# Substitutions in a minibinder against an Rrf2 family regulator

The binder covered a mostly helical surface of an Rrf2 family transcriptional regulator from Nostocales, where hydrophobic side chains lay among acidic and polar ones. All structures and binding changes described here were predicted by computation, and none was observed experimentally.

Target sequence: MQLTNKFKYSILALLALTKNHGNSEPLQMHEIEALQGLANRNLESLLTTLKRGGLVKSIRGSQGGYFLAREPEDITILDVFSCIEELDTFLSPKSTSLKTTEKNLIQDLRVETYQAAFSILQKYTLSDLYHRQEMLRKVVMYHI

Starting binder, 83 residues: MKTPEELFREVLGSVTPRERRRFERHWPVFAKLFGKYRDEENPERYDAFLLRLAARYLAAGDKLSALYMLRYVIEEQARRAAQ

Binder helix 2 ran from target D74 across L78, F118 and L91, while helices 3 and 4 faced target N104 through Q122. Each round modified the template, meaning the best design so far.

## Round 1: F34E

F34E on the target was a predicted wash. The phenylalanine had rested against target V111, Y114, Q115 and F118, whereas glutamate only hydrogen-bonded to Q115. Binder F30 and L33 picked up nearby packing, which may have compensated.

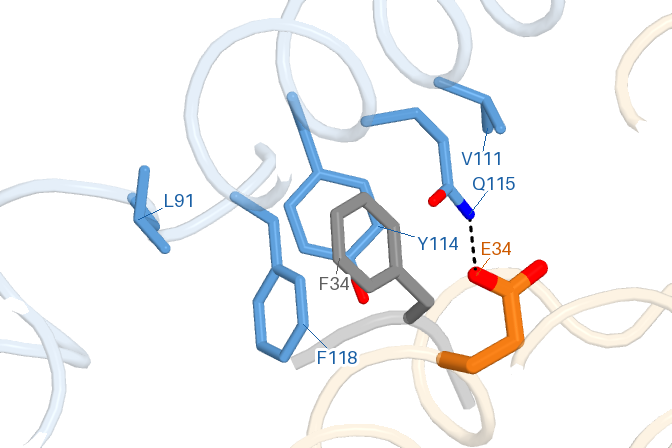
F34E near target V111, Y114, Q115 and F118, with the old side chain gray, the new one orange and target residues blue. Only one of the repeated predictions is pictured each time, with dashes for its possible hydrogen bonds; only those that persist from model to model count as bonds in the text.

## Round 2: H26N+Y37F+Y57A

With H26N+Y37F+Y57A in place, the binder was predicted to bind as before. N26 kept target L78 but lost T76 and Q122, and A57 no longer reached target Q115. Lacking a hydroxyl, F37 gave up the hydrogen bond to the target L91 backbone but retained most of the ring's packing.

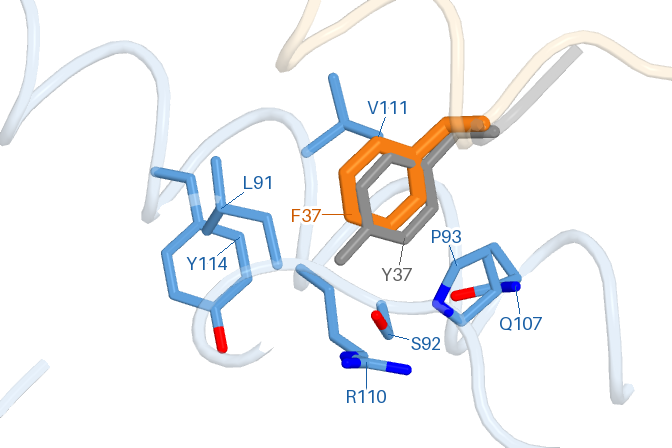
Y37F near target L91, P93, Q107, V111 and Y114.

## Round 3: F49H

Following F49H, the binder was expected to bind as tightly as the template. Histidine lay against target D108 and V111 as phenylalanine had, suggesting that a more polar ring was tolerated here.

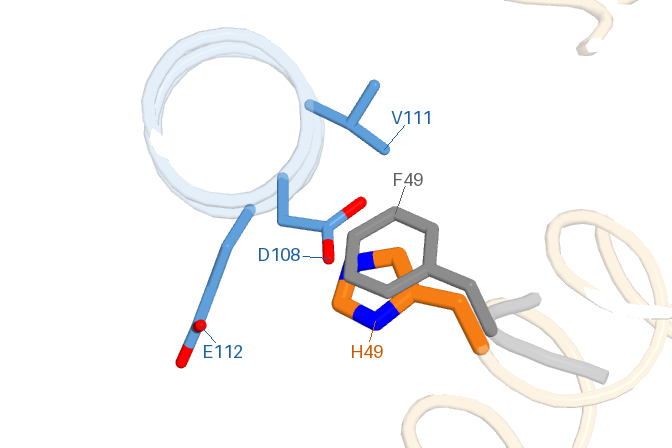
F49H near target D108, V111 and E112.

## Round 4: R18K+K32Y+R45H

When introduced together, R18K+K32Y+R45H had no clear effect on predicted binding. Salt bridges to target D74, D88 and D108 disappeared from these positions. Possibly offsetting this, Y32 hydrogen-bonded to target D88 and packed against L87, while H45 hydrogen-bonded to target D108.

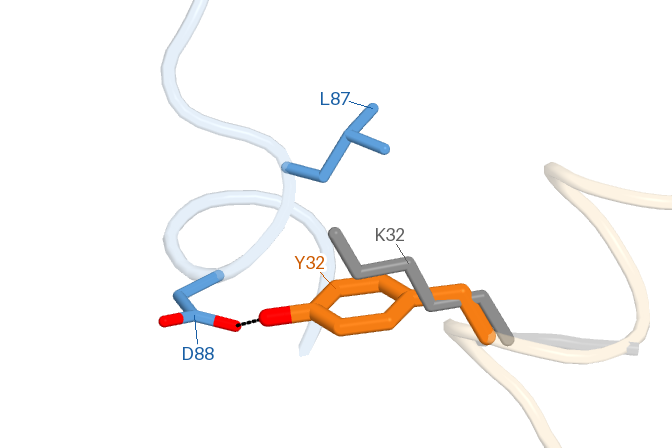
K32Y near target L87 and D88.

## Round 5: F49L

The modeled complex suggested that F49L tightened binding, and this variant became the template. Leucine touched target D108 and V111, just as phenylalanine had. The smaller side chain may have let its neighbors settle, since binder L33, Y46 and Y57 gained packing, although F34 and Y37 lost some.

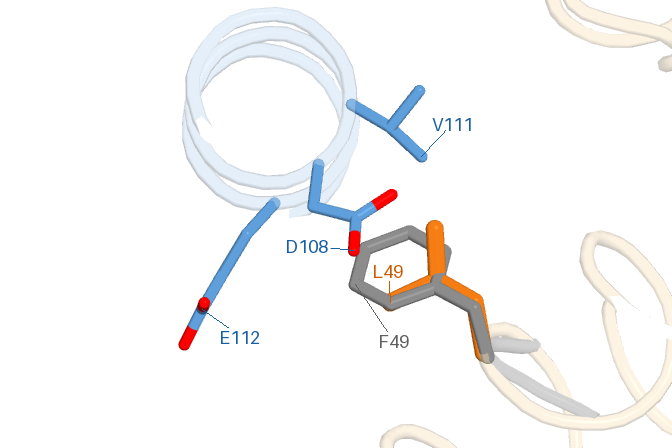
F49L near target D108, V111 and E112.

## Round 6: M69D

In predicted binding, M69D left the binder on par with the template. Packing against target Q115 gave way to a hydrogen bond with the same residue, apparently an even exchange.

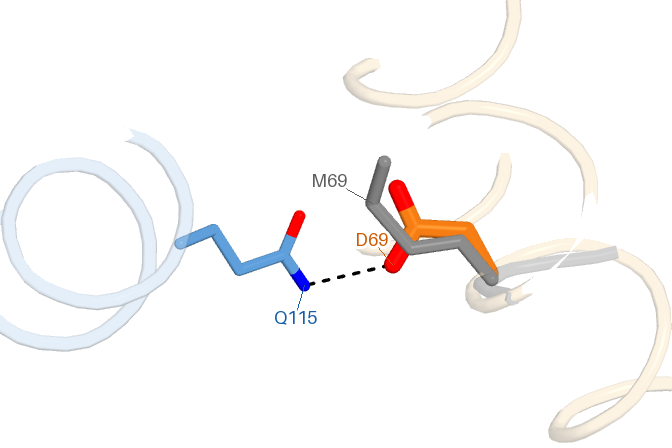
M69D beside target Q115.

## Round 7: H26N+F30Y+K36A

H26N+F30Y+K36A was a predicted improvement and was carried forward. Y30 kept the ring contact with target F118, added L78 and hydrogen-bonded to the F118 backbone, which a phenylalanine side chain cannot do. A36 traded a hydrogen bond to target S92 for packing against L91. N26 lost target T76 and Q122, and binder R25 lost its salt bridge to target D79. The tyrosine offered a plausible explanation, but its contribution was not isolated.

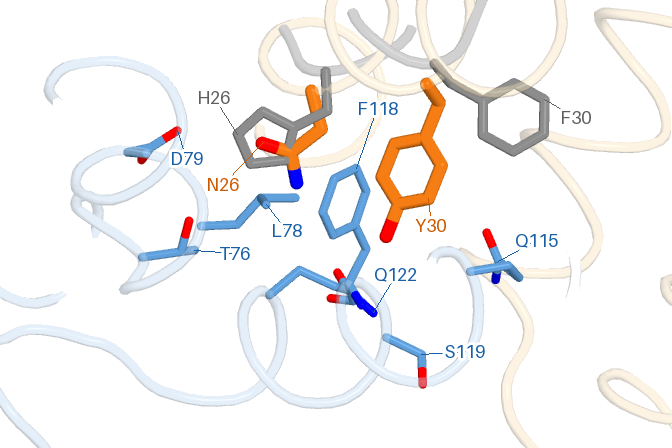
H26N and F30Y near target T76, L78, F118 and Q122.

## Round 8: M69D

With M69D placed in the new template, the binder was expected to bind as before. Aspartate again replaced packing against target Q115 with a hydrogen bond, suggesting that this amide could accept either kind of partner.

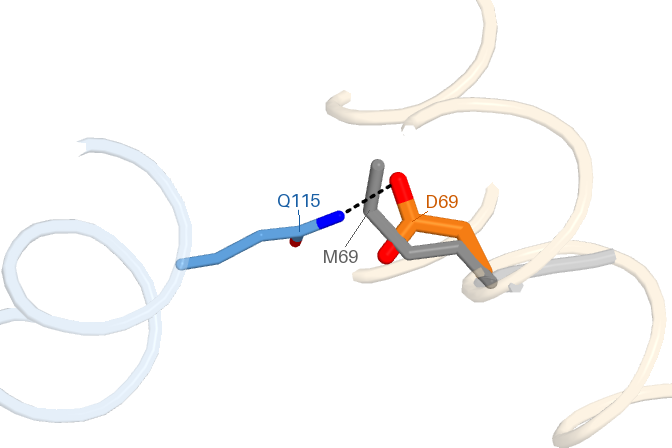
M69D beside target Q115.

## Round 9: Y46V

Following Y46V, the binder was predicted to bind less tightly. The tyrosine had only grazed target V111, and valine made no lasting contact. Binder L33 and F34 also lost target V111, although binder L49 gained it. The ring may have supported neighboring side chains, or β-branched valine may have suited the helix poorly.

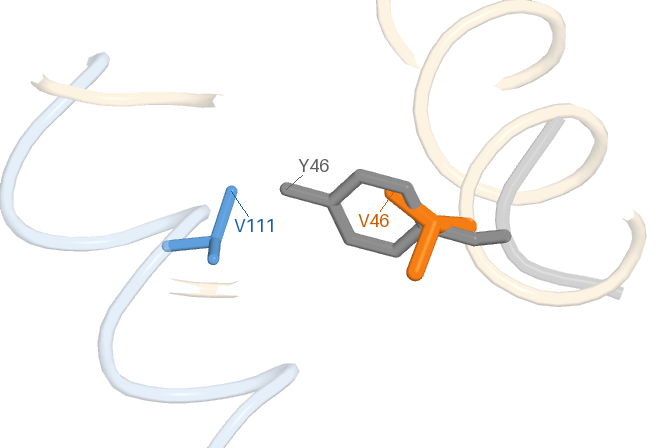
Y46V near target V111.

## Round 10: A36K

When introduced into the template, A36K left computed binding about the same. Both side chains lay against target L91, so alanine was probably not the source of the gain in round 7.

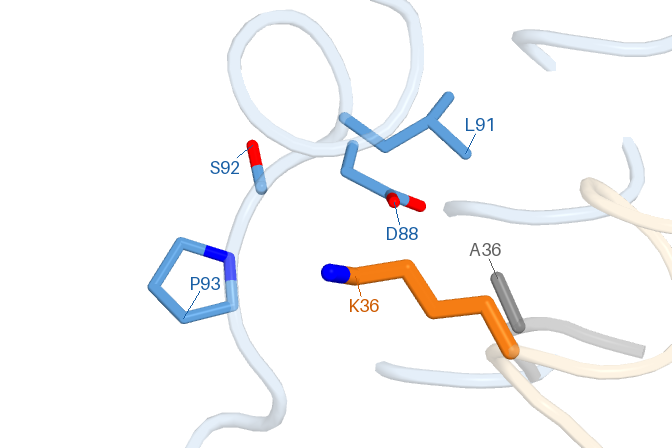
A36K near target D88, L91, S92 and P93.

## Round 11: R18Y+E41Q+R45K

The modeled complex suggested that R18Y+E41Q+R45K loosened binding greatly. Y18 replaced the salt bridge to target D74 with a hydrogen bond to the E73 backbone. K45, though still positive, lost target N104 and D108, while Q41 gave up only a marginal contact with target T100. The missing salt bridges were a likely cause. Round 4 had tolerated similar losses, but there H45 still held target N104 and D108.

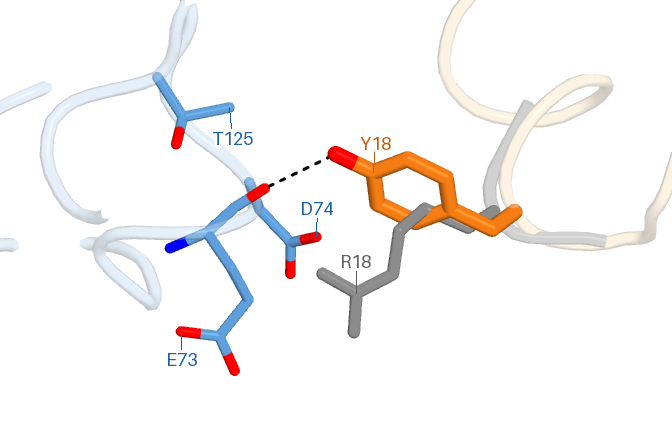
R18Y near target E73, D74 and T125.

## Round 12: A36I+L49K+D62R

In predicted binding, A36I+L49K+D62R made the binder inferior to the template. I36 added target P93, K49 formed a salt bridge with target E112, and R62 hydrogen-bonded to target S119. These apparent gains did not explain the decline.

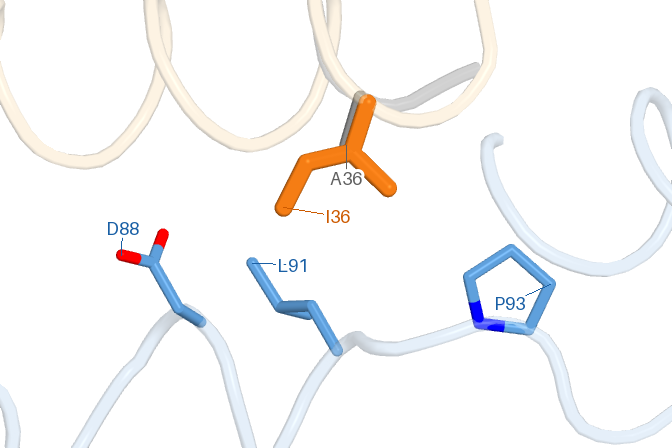
A36I near target D88, L91 and P93.

## Round 13: R21P+N26H+Y57S

R21P+N26H+Y57S was a computed wash. Proline, usually unfavorable in a helix, removed a salt bridge to target D74, and S57 scarcely reached target Q115. In possible compensation, H26 hydrogen-bonded to target T76 and D79, and binder R25 recovered its salt bridge to target D79.

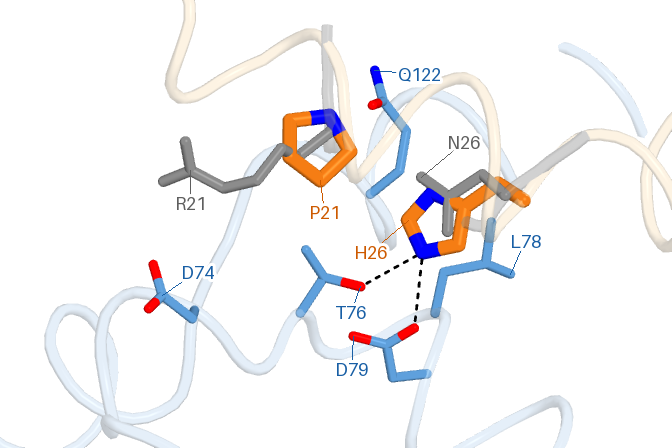
N26H and R21P near target D74, T76, D79 and Q122.

## Round 14: N26V+L49M+D62M

Once N26V+L49M+D62M was in place, the binder was predicted to bind more loosely. V26 only brushed target L78, against which asparagine had packed. M49 kept target D108, and position 62 stayed peripheral. Binder R18, L33 and L64 also lost packing, and no single substitution could be blamed.

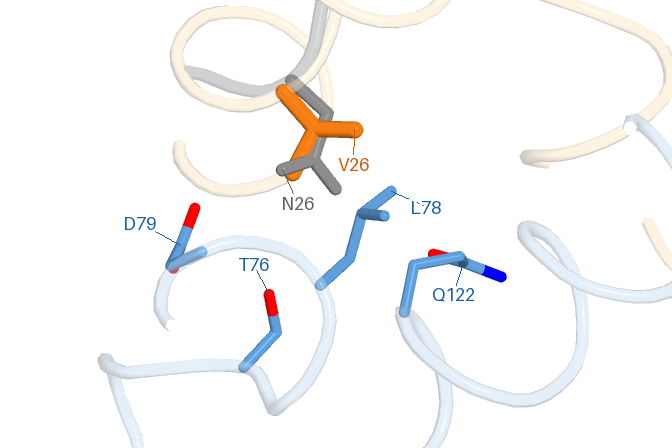
N26V near target T76, L78, D79 and Q122.

## Round 15: V29F+Y37F+Y57A

Following V29F+Y37F+Y57A, the binder was expected to bind as tightly as the template. The larger F29 additionally reached target F81 and S82, whereas A57 lost target Q115. F37 again preserved most of its packing without the backbone hydrogen bond, suggesting that the hydroxyl was dispensable.

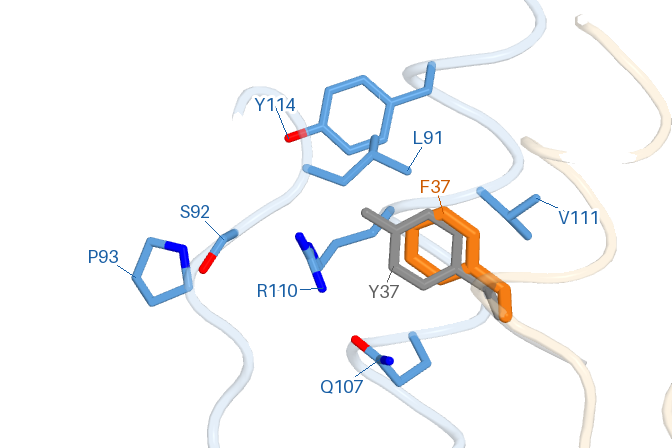
Y37F near target L91, Q107, R110, V111 and Y114.

## Round 16: Y37Q+L49Y+L53R

When introduced together, Y37Q+L49Y+L53R severely impaired predicted binding. Q37 hydrogen-bonded to target R110 and the L91 backbone but stopped packing against L91, P93 and Y114. Y49 added target V111 and a hydrogen bond to the D108 backbone. R53 paired with target E112, while binder R56 lost that salt bridge. The new polar contacts apparently failed to make up for these losses.

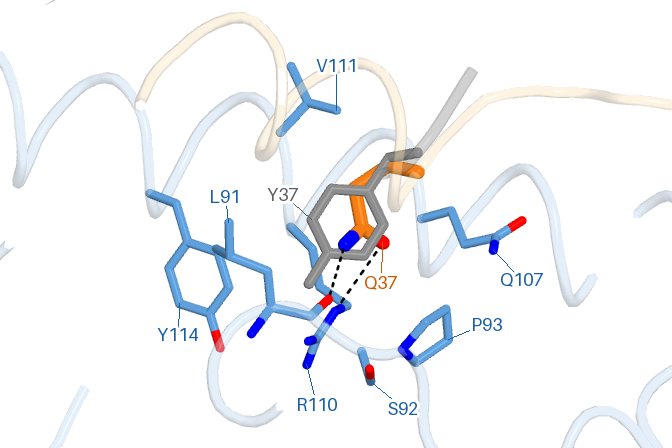
Y37Q near target L91, P93, R110 and Y114.

## Round 17: Y37F+L49Y+Q77R

The modeled complex suggested that Y37F+L49Y+Q77R loosened binding. F37 lost target P93 and the bond to the L91 backbone, Y49 hydrogen-bonded to target E112 and the D108 backbone, and R77 made no stable contact. Because Y37F had been tolerated in other combinations, suspicion fell on the bulky Y49, although it was not tested alone.

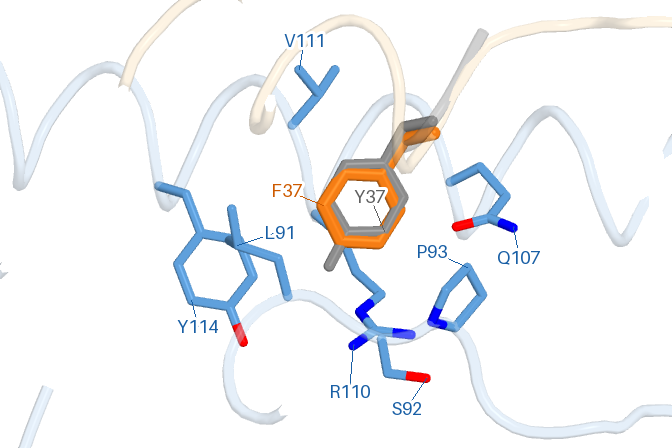
Y37F near target L91, P93, V111 and Y114.

## Round 18: L49F

In predicted binding, L49F left the binder on par with the template. Phenylalanine gained target V111 as binder L33 lost it. The advantage of leucine in round 5 therefore seemed to depend on the surrounding sequence.

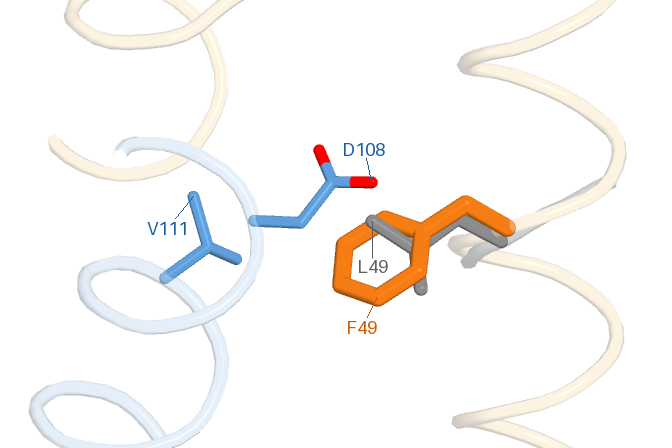
L49F near target D108 and V111.

## What the predictions favored

The best design came from round 7. It carried H26N+F30Y+K36A+F49L and was predicted to bind more tightly than the start, with a confidently modeled interface.

Final sequence: MKTPEELFREVLGSVTPRERRRFERNWPVYAKLFGAYRDEENPERYDALLLRLAARYLAAGDKLSALYMLRYVIEEQARRAAQ

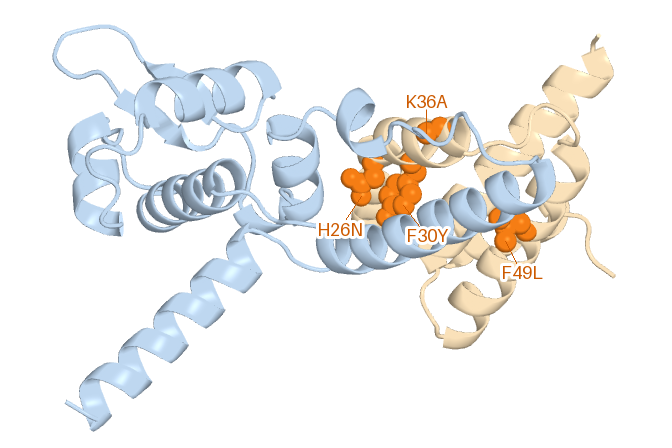
The final complex, with the target pale blue, the binder pale orange and side chains that differ from the start as orange spheres.

The predictions favored a hydrophobic face on binder helix 2, where V29, Y30, L33 and Y37 covered target L78, L91, V111, Y114 and F118. Tyrosine at binder position 30 combined packing with a backbone hydrogen bond, while at 37 the aromatic ring appeared to matter more than the hydroxyl. Around this core, binder R18, R21, K32, R45 and R56 paired with target D74, D88, D108 and E112, although some of these pairs were replaceable. Binder positions 34, 36 and 69 accepted charged side chains.

The models also favored keeping binder Y46 despite its faint target contact, and leucine at 49, with phenylalanine comparable in the final template. Y46V was the only substitution disfavored on its own. Combinations to avoid were those that removed the ring at 37, placed valine at 26 or lysine, methionine or tyrosine at 49, or detached both 18 and 45 from their acidic partners.